Student: The target is an SCP2 domain-containing protein from Acetobacteraceae, possibly just one domain of it: MNFAALPARAAAAPGLARWGRHLNATVLVEAGDRAWTLVVRDGVLISADPAAAIMPRFDLALRFAPDGLARFLTSPPPPGWHDLMALMRNGALRVEGNVQPFMAHLFWFKGVLALLREPAA

The starting binder is a nanobody: EVQLVESGGGLVQPGGSLTLSCAASGSGYRIGLMAWYRQAPGKKRELVAGINRAGTAKYMDSVKGRFTISRDNAKNSVYLQMNSLRAEDTAVYYCAALAARGKRAVLYWGQGTLVTVSS

Modelled complex:
């Protein structure tokens, strides 16, 4: 998963910033034993770095089941793994902490995370 | 607990129109994003349209210009105006809503309403 490329990809994605208007958060994305910290300011993804090993700082956590994020990122994703709401329905994603930004900006989160998908070979 | 009740589904001819409605009930919860999904026979449930509390809408490409999502925040209700209906719009349409429950976001689904576009 290439989170390091994510800020540049998000900046280049048409229409994504519109979904993130007024979104300001530090977001933990957790998948199994790996985690990343995303910093977003008014819909602009500033950084997407590996999370601190001990006590990572965040306002909001997106906690994926061990293989949940990887399945979401397949091109094309398997049935039931193609959409964040589908992952929540299946128990493969829990969203915790200050959840108001997630509830207000779901399509920004889906759009940003989908930018980790590699084109089919 | 949030309950979603859809209405407005039915049989309509190609080129026709329908309005779907969905009301969220349950006190003590703040409803965030509301959305319509659909599932045609043999297909996966897919996002049709979504709308946040500020009124910003997203549509799947095949319905842009034909469907309009709107919401009434005071009633916790979401609507889908469907115009120029086509046979491929035939599906069960589901209302979905995100709500806060303490420190957790919870996704709620309605039971669905059938839309059939046929001669």
């Amino acid at each position: 998963m290439n989170f390091a490329a994510l800020p540049a990809r998000a900046a280049a994605a048409p229409g994504l910033a519109r979904w993130g208007r007024h979104l300001n958060a530090t977001v933990l994305v957790e998948a199994g034993d790996r985690a990343w910290t995303l910093v977003v300011r008014d819909g602009v993804l500033i950084s997407a770095d590996p999370a601190a090993a001990i006590m990572p700082r965040f306002d909001l956590a997106l906690r994926f089941a061990p293989d949940g994020l990887a399945r979401f990122l397949t091109s094309p994703p398997p049935p039931g793994w193609h959409d964040l709401m589908a992952l929540m329905r299946n128990g493969a994603l829990r969203v915790e902490g200050n959840v108001q930004p997630f509830m207000a900006h779901l399509f920004w989160f889906k759009g940003v995370l989908a930018l980790l998908r590699e084109p089919a070979a | 607990e949030v309950q979603l009740v859809e209405s407005g589904g039915g049989l309509v001819q190609p080129g026709g129109s329908l309005t779907l409605s969905c009301a969220a009930s349950g006190s003590g919860y703040r409803i965030g994003l509301m959305a319509w999904y659909r599932q045609a026979p043999g297909k996966k449930r897919e996002l049709v349209a979504g709308i946040n509390r500020a009124g910003t809408a997203k549509y799947m490409d095949s319905v842009k210009g034909r469907f309009t999502i709107s919401r009434d925040n005071a009633k916790n209700s979401v609507y889908l105006q469907m115009n120029s209906l086509r046979a491929e719009d035939t599906a069960v349409y589901y209302c979905a809503a995100l709500a806060a429950r303490g420190k957790r976001a919870v996704l709620y689904w309605g039971q669905g309403t059938l839309v059939t576009v046929s001669s």

How does it sit?

Tutor: The structures and outcomes here are all model predictions, so experiments might show something different. Numbering is sequential along each chain, not an antibody scheme.

The binder's CDR3 makes backbone hydrogen bonds from K103 and A105 to target G97 and V95, while its L98, A100 and L107 cover a hydrophobic patch around target M85, M88, F102 and M103. Binder L33, L47, T56 and K58 lie over target W19, L106 and F107. From the framework, Y37 and R45 hydrogen-bond to target D83 and H82.

Student: Each step is compared with the incumbent, the best design so far. What do I51→F and N52→F in CDR2 do?

Tutor: Together they are predicted to improve binding, and both carry forward. N52 only grazes target A104, whereas F52 rests against target L106 and F107, plausibly a good setting for an aromatic ring. F51 has no lasting contact, and binder Y37 and L33 lose target D83 and F107, respectively. Neither swap is tested alone.

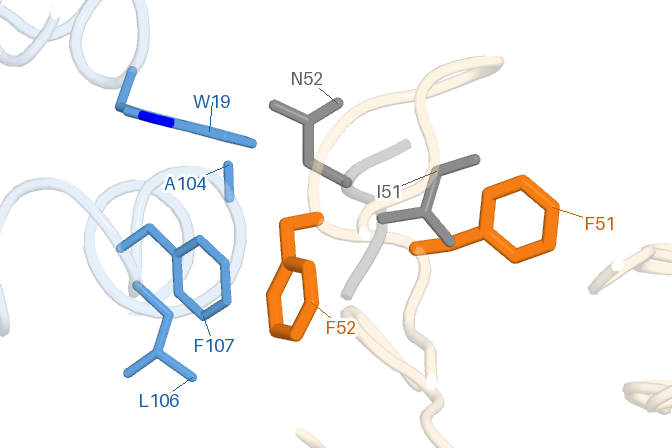
I51→F and N52→F by target W19, A104, L106 and F107, with old side chains gray, new ones orange and target residues blue. Dashes in these pictures mark polar contacts in a single prediction; the text follows the consensus of the predictions, so the two can differ.

Student: What about reverting with F51→I while adding K58→H?

Tutor: That pair is predicted to improve binding and gives the new incumbent. Position 51 has no steady contact either way. Like the lysine, H58 lies against target W19 and F107. Its ring may suit those aromatics, but the reversion could also contribute.

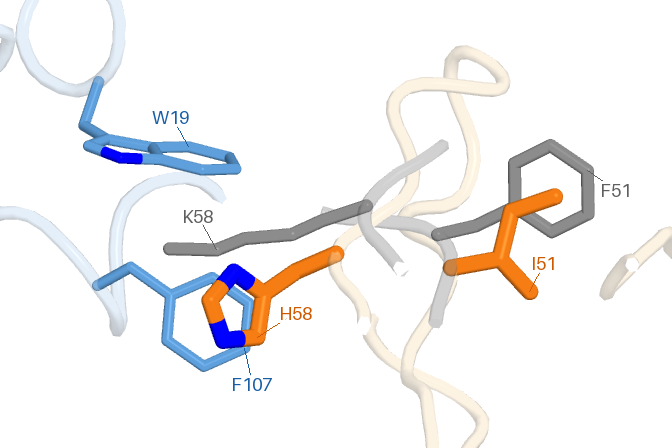
K58→H and F51→I with target W19 and F107.

Student: And L33→I in CDR1?

Tutor: It is predicted to impair binding, so leucine stays. The side chain trades target M85 for L106 and F107. Isoleucine branches nearer the backbone and may fit less comfortably, despite being similarly hydrophobic.

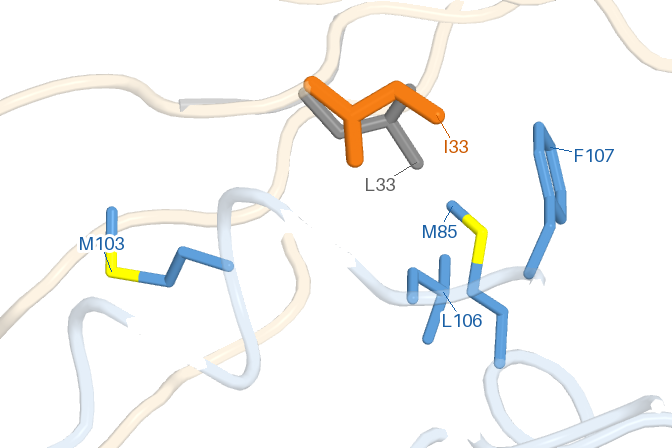
L33→I among target M85, M103, L106 and F107.

Student: How do R30→I in CDR1 and L107→W in CDR3 fare?

Tutor: They are predicted to impair binding severely and are dropped. R30 only skims target Q100 and M103, but L107 nestles against target M85, M88 and R89, where tryptophan may be too bulky. The variant cannot be placed reliably, so the cause remains uncertain.

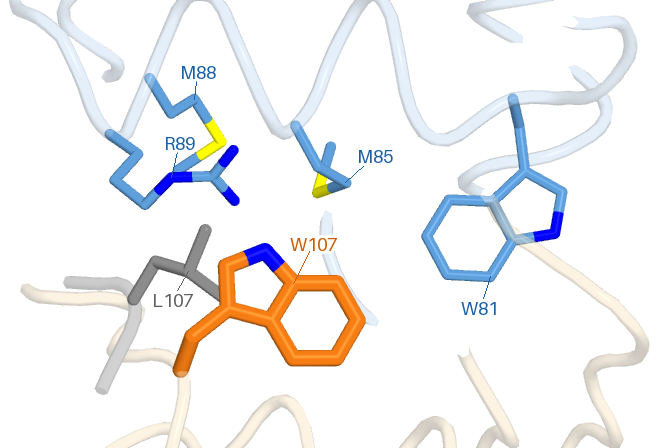
L107→W with target W81, M85, M88 and R89.

Student: What does T56→D do in CDR2?

Tutor: Predicted binding is about unchanged, and the incumbent stands. Both residues merely brush target W19, and the new charge gains no evident partner.

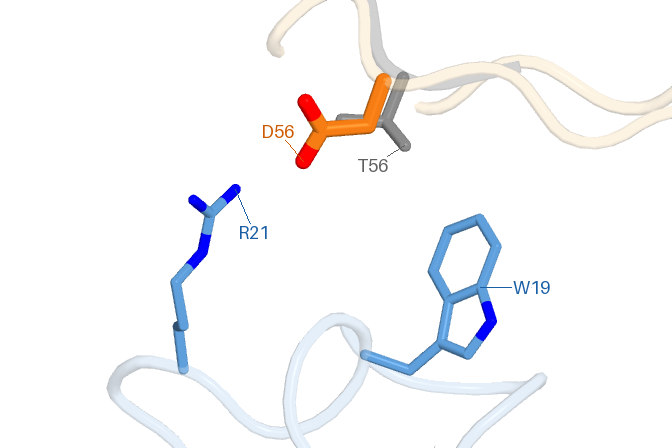
T56→D near target W19 and R21.

Student: And K103→T in CDR3?

Tutor: This swap is predicted to impair binding, so K103 remains. Both residues touch target G97 and keep the backbone hydrogen bond to it, so the contacts don't explain the loss.

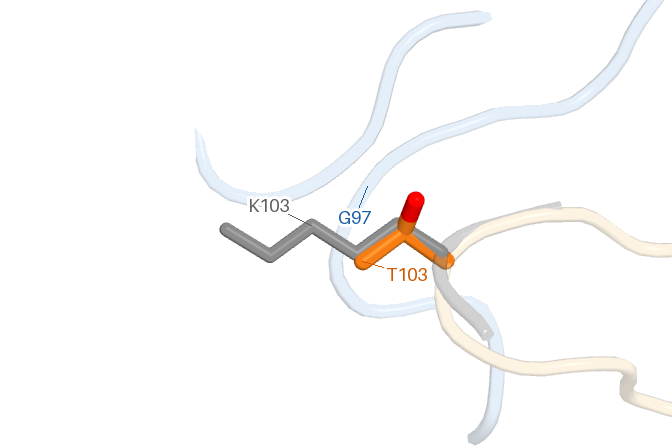
K103→T beside target G97.

Student: Suppose K103→R comes with L33→I?

Tutor: The combination is predicted to impair binding and is set aside. Arginine preserves the bond to target G97, while I33 again exchanges target M85 for L106 and F107. Since L33→I is unfavorable alone, arginine need not be at fault.

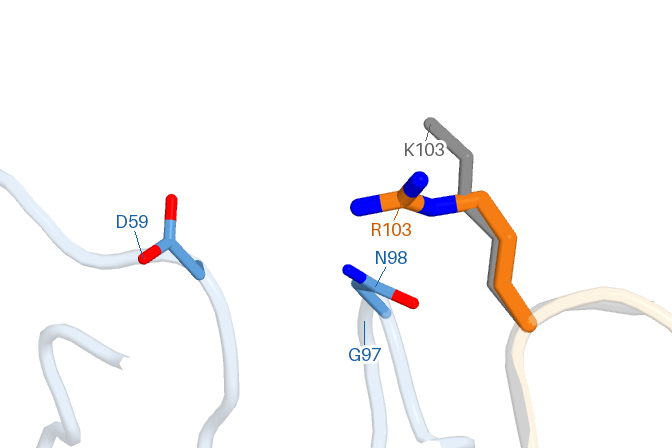
K103→R with target D59, G97 and N98.

Student: What happens with T56→M?

Tutor: It leaves predicted binding much the same, so threonine stays. Methionine settles against target W19, which threonine hardly reaches, so fuller contact does not guarantee a gain.

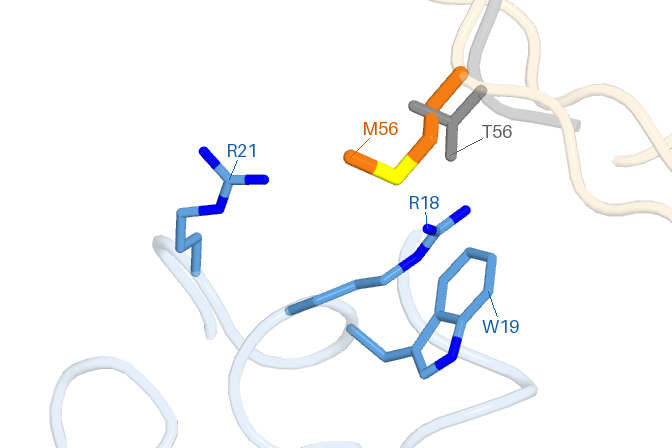
T56→M near target R18, W19 and R21.

Student: And I31→V in CDR1?

Tutor: No real change in binding is predicted, and I31 is retained. Either side chain just grazes target M103, which may be why losing one carbon matters little.

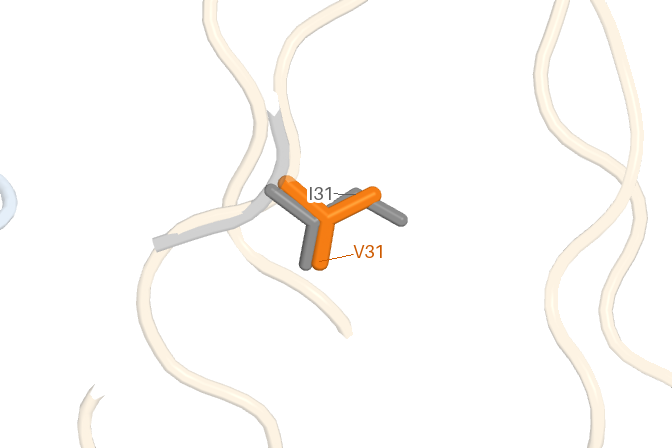
I31→V, with no target residue close enough to draw.

Student: What about L107→A?

Tutor: Alanine is predicted to improve binding and joins the incumbent. It keeps target M85 and M88 but gives up R89. Elsewhere, binder Y37 gains contact with target D83, binder L98 picks up target M85, and binder L33 moves from target M85 to F107. A smaller side chain may let its neighbors settle, which would also fit the poor result for the pair containing tryptophan.

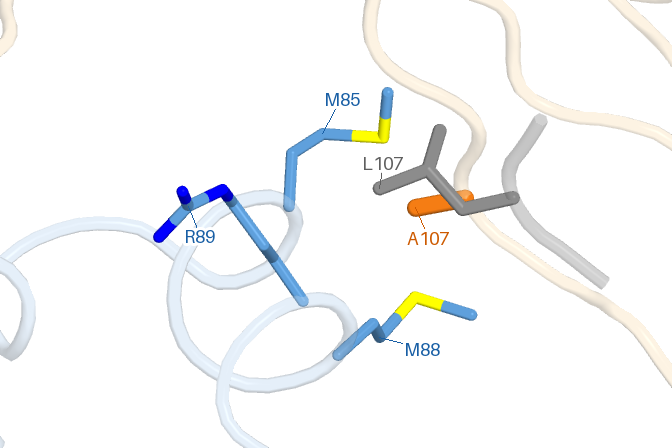
L107→A against target M85, M88 and R89.

Student: How about R30→F with F52→L?

Tutor: These are predicted to impair binding, and neither is kept. F30 sits more fully on target Q100 and M103 than arginine does. However, the incumbent's F52 spans target W19, A104 and F107, and leucine loses W19. That missing aromatic contact may outweigh the gain, though the swaps aren't separated.

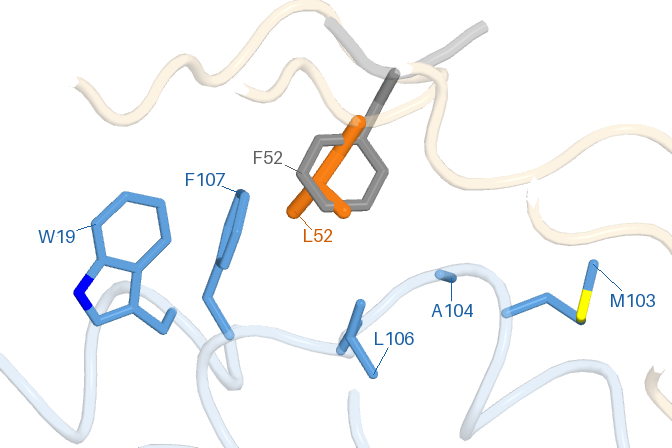
F52→L among target W19, M103, A104, L106 and F107.

Student: And G32→L in CDR1?

Tutor: It is predicted to impair binding sharply, so glycine stays. G32 lightly touches target M103, and the variant has no trustworthy placement. Perhaps leucine lacks room, or the loop needs a backbone shape that glycine allows.

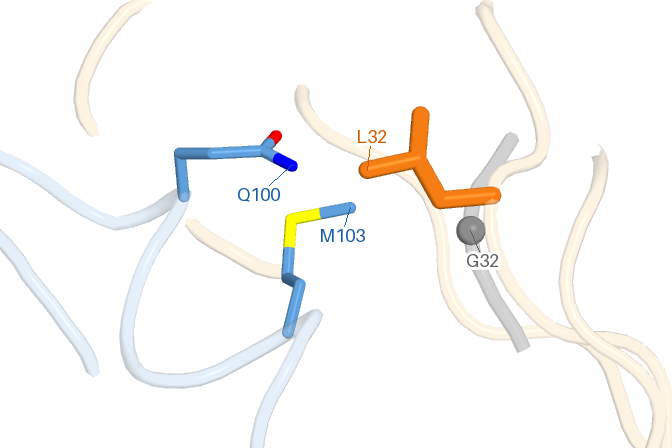
G32→L near target Q100 and M103.

Student: What comes of V106→D in CDR3?

Tutor: This one is predicted to improve binding and carries forward. Valine and aspartate both make only glancing contact with target M88, so the contacts offer no explanation.

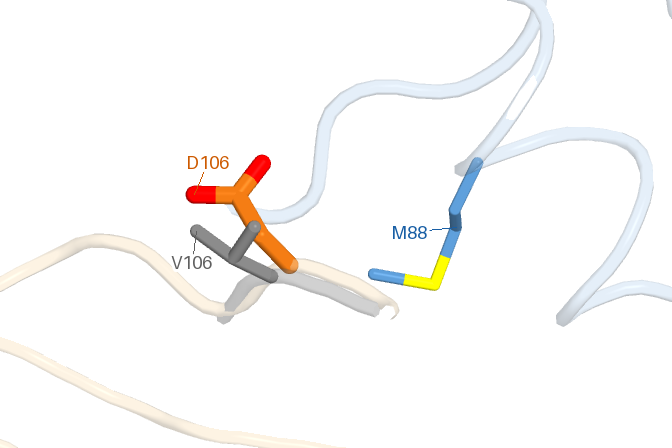
V106→D beside target M88.

Student: And H58→D?

Tutor: Binding is predicted to hold roughly steady, leaving histidine in place. In the incumbent, H58 hydrogen-bonds to target R18. Aspartate forms a salt bridge there instead and still meets target W19 and F107, so one polar interaction may simply replace another.

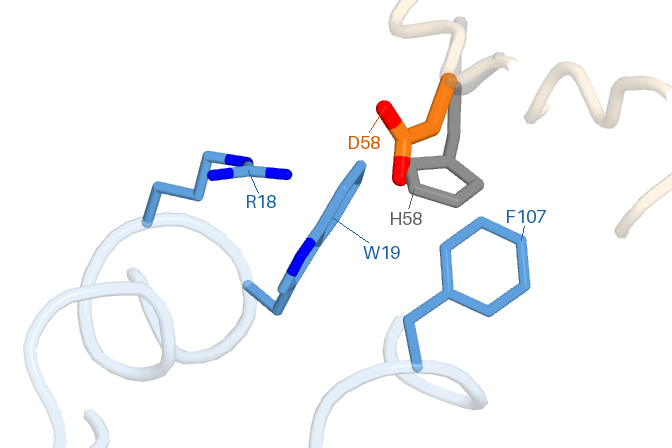
H58→D with target R18, W19 and F107.

Student: What about A57→I, next door?

Tutor: The predicted effect is about neutral, and alanine remains. Both residues scarcely reach target W19, so the added bulk apparently goes unused.

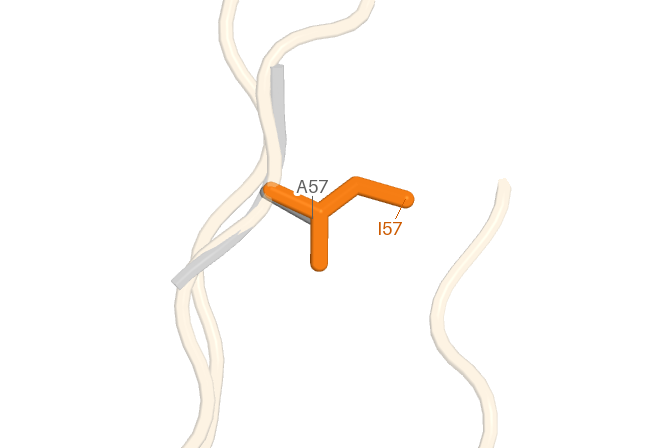
A57→I, with no target residue near enough to show.

Student: How does A105→W in CDR3 turn out?

Tutor: Tryptophan is predicted to impair binding greatly and is rejected. A105 pairs its backbone with target V95, on a strand, and tucks against target V95 and V99. The variant has no dependable pose, but such a close approach probably leaves no space for a double ring.

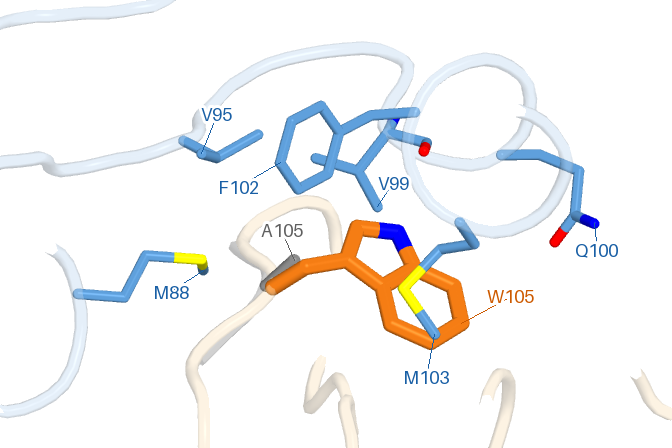
A105→W laid onto the earlier design's pose, among target M88, V95, V99, Q100, F102 and M103.

Student: And I31→L together with L98→G?

Tutor: They are predicted to impair binding heavily, so the incumbent holds. Position 31 loses its faint touch on target M103. L98 bridges target M85, M88, F102 and M103, whereas glycine only skims M85 and M103. Emptying that hydrophobic center is the likelier cause, although it isn't isolated.

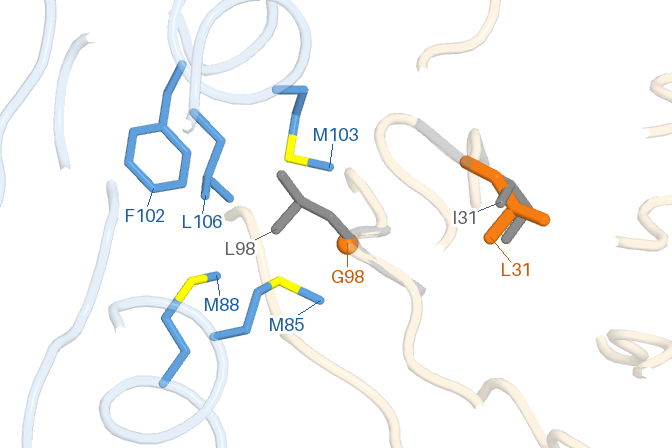
L98→G and I31→L with target M85, M88, F102, M103 and L106.

Student: Which design ranks best overall?

Tutor: The one carrying N52→F, K58→H, V106→D and L107→A, which together are predicted to improve binding greatly over the start, with a confidently modelled interface: EVQLVESGGGLVQPGGSLTLSCAASGSGYRIGLMAWYRQAPGKKRELVAGIFRAGTAHYMDSVKGRFTISRDNAKNSVYLQMNSLRAEDTAVYYCAALAARGKRADAYWGQGTLVTVSS

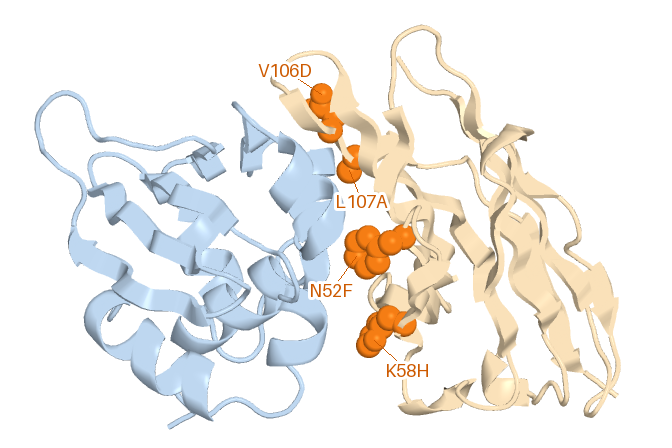
The final complex, with the target pale blue, the binder pale orange and side chains that differ from the start as orange spheres.

Student: So what does this target want from a binder?

Tutor: The predictions favor close hydrophobic cover of target M85, M88, F102 and M103, with leucine at binder position 98 and a small alanine at 107. Binder K103 and A105 supply backbone pairing to target G97 and V95, supported by framework contacts from Y37, R45 and W109. Around target W19 and F107, the favored designs have leucine at binder 33, an aromatic ring at 52, and histidine or aspartate at 58 to meet target R18. Aspartate is preferred to valine at binder 106, for unclear reasons, while the single swaps at 31, 56 and 57 make little difference.

In the binder, the predictions argue against bulk at 32 or 105, isoleucine at 33 and threonine at 103. Less directly, from paired swaps, they also discourage tryptophan at 107, losing the ring at 52 and removing the side chain at 98.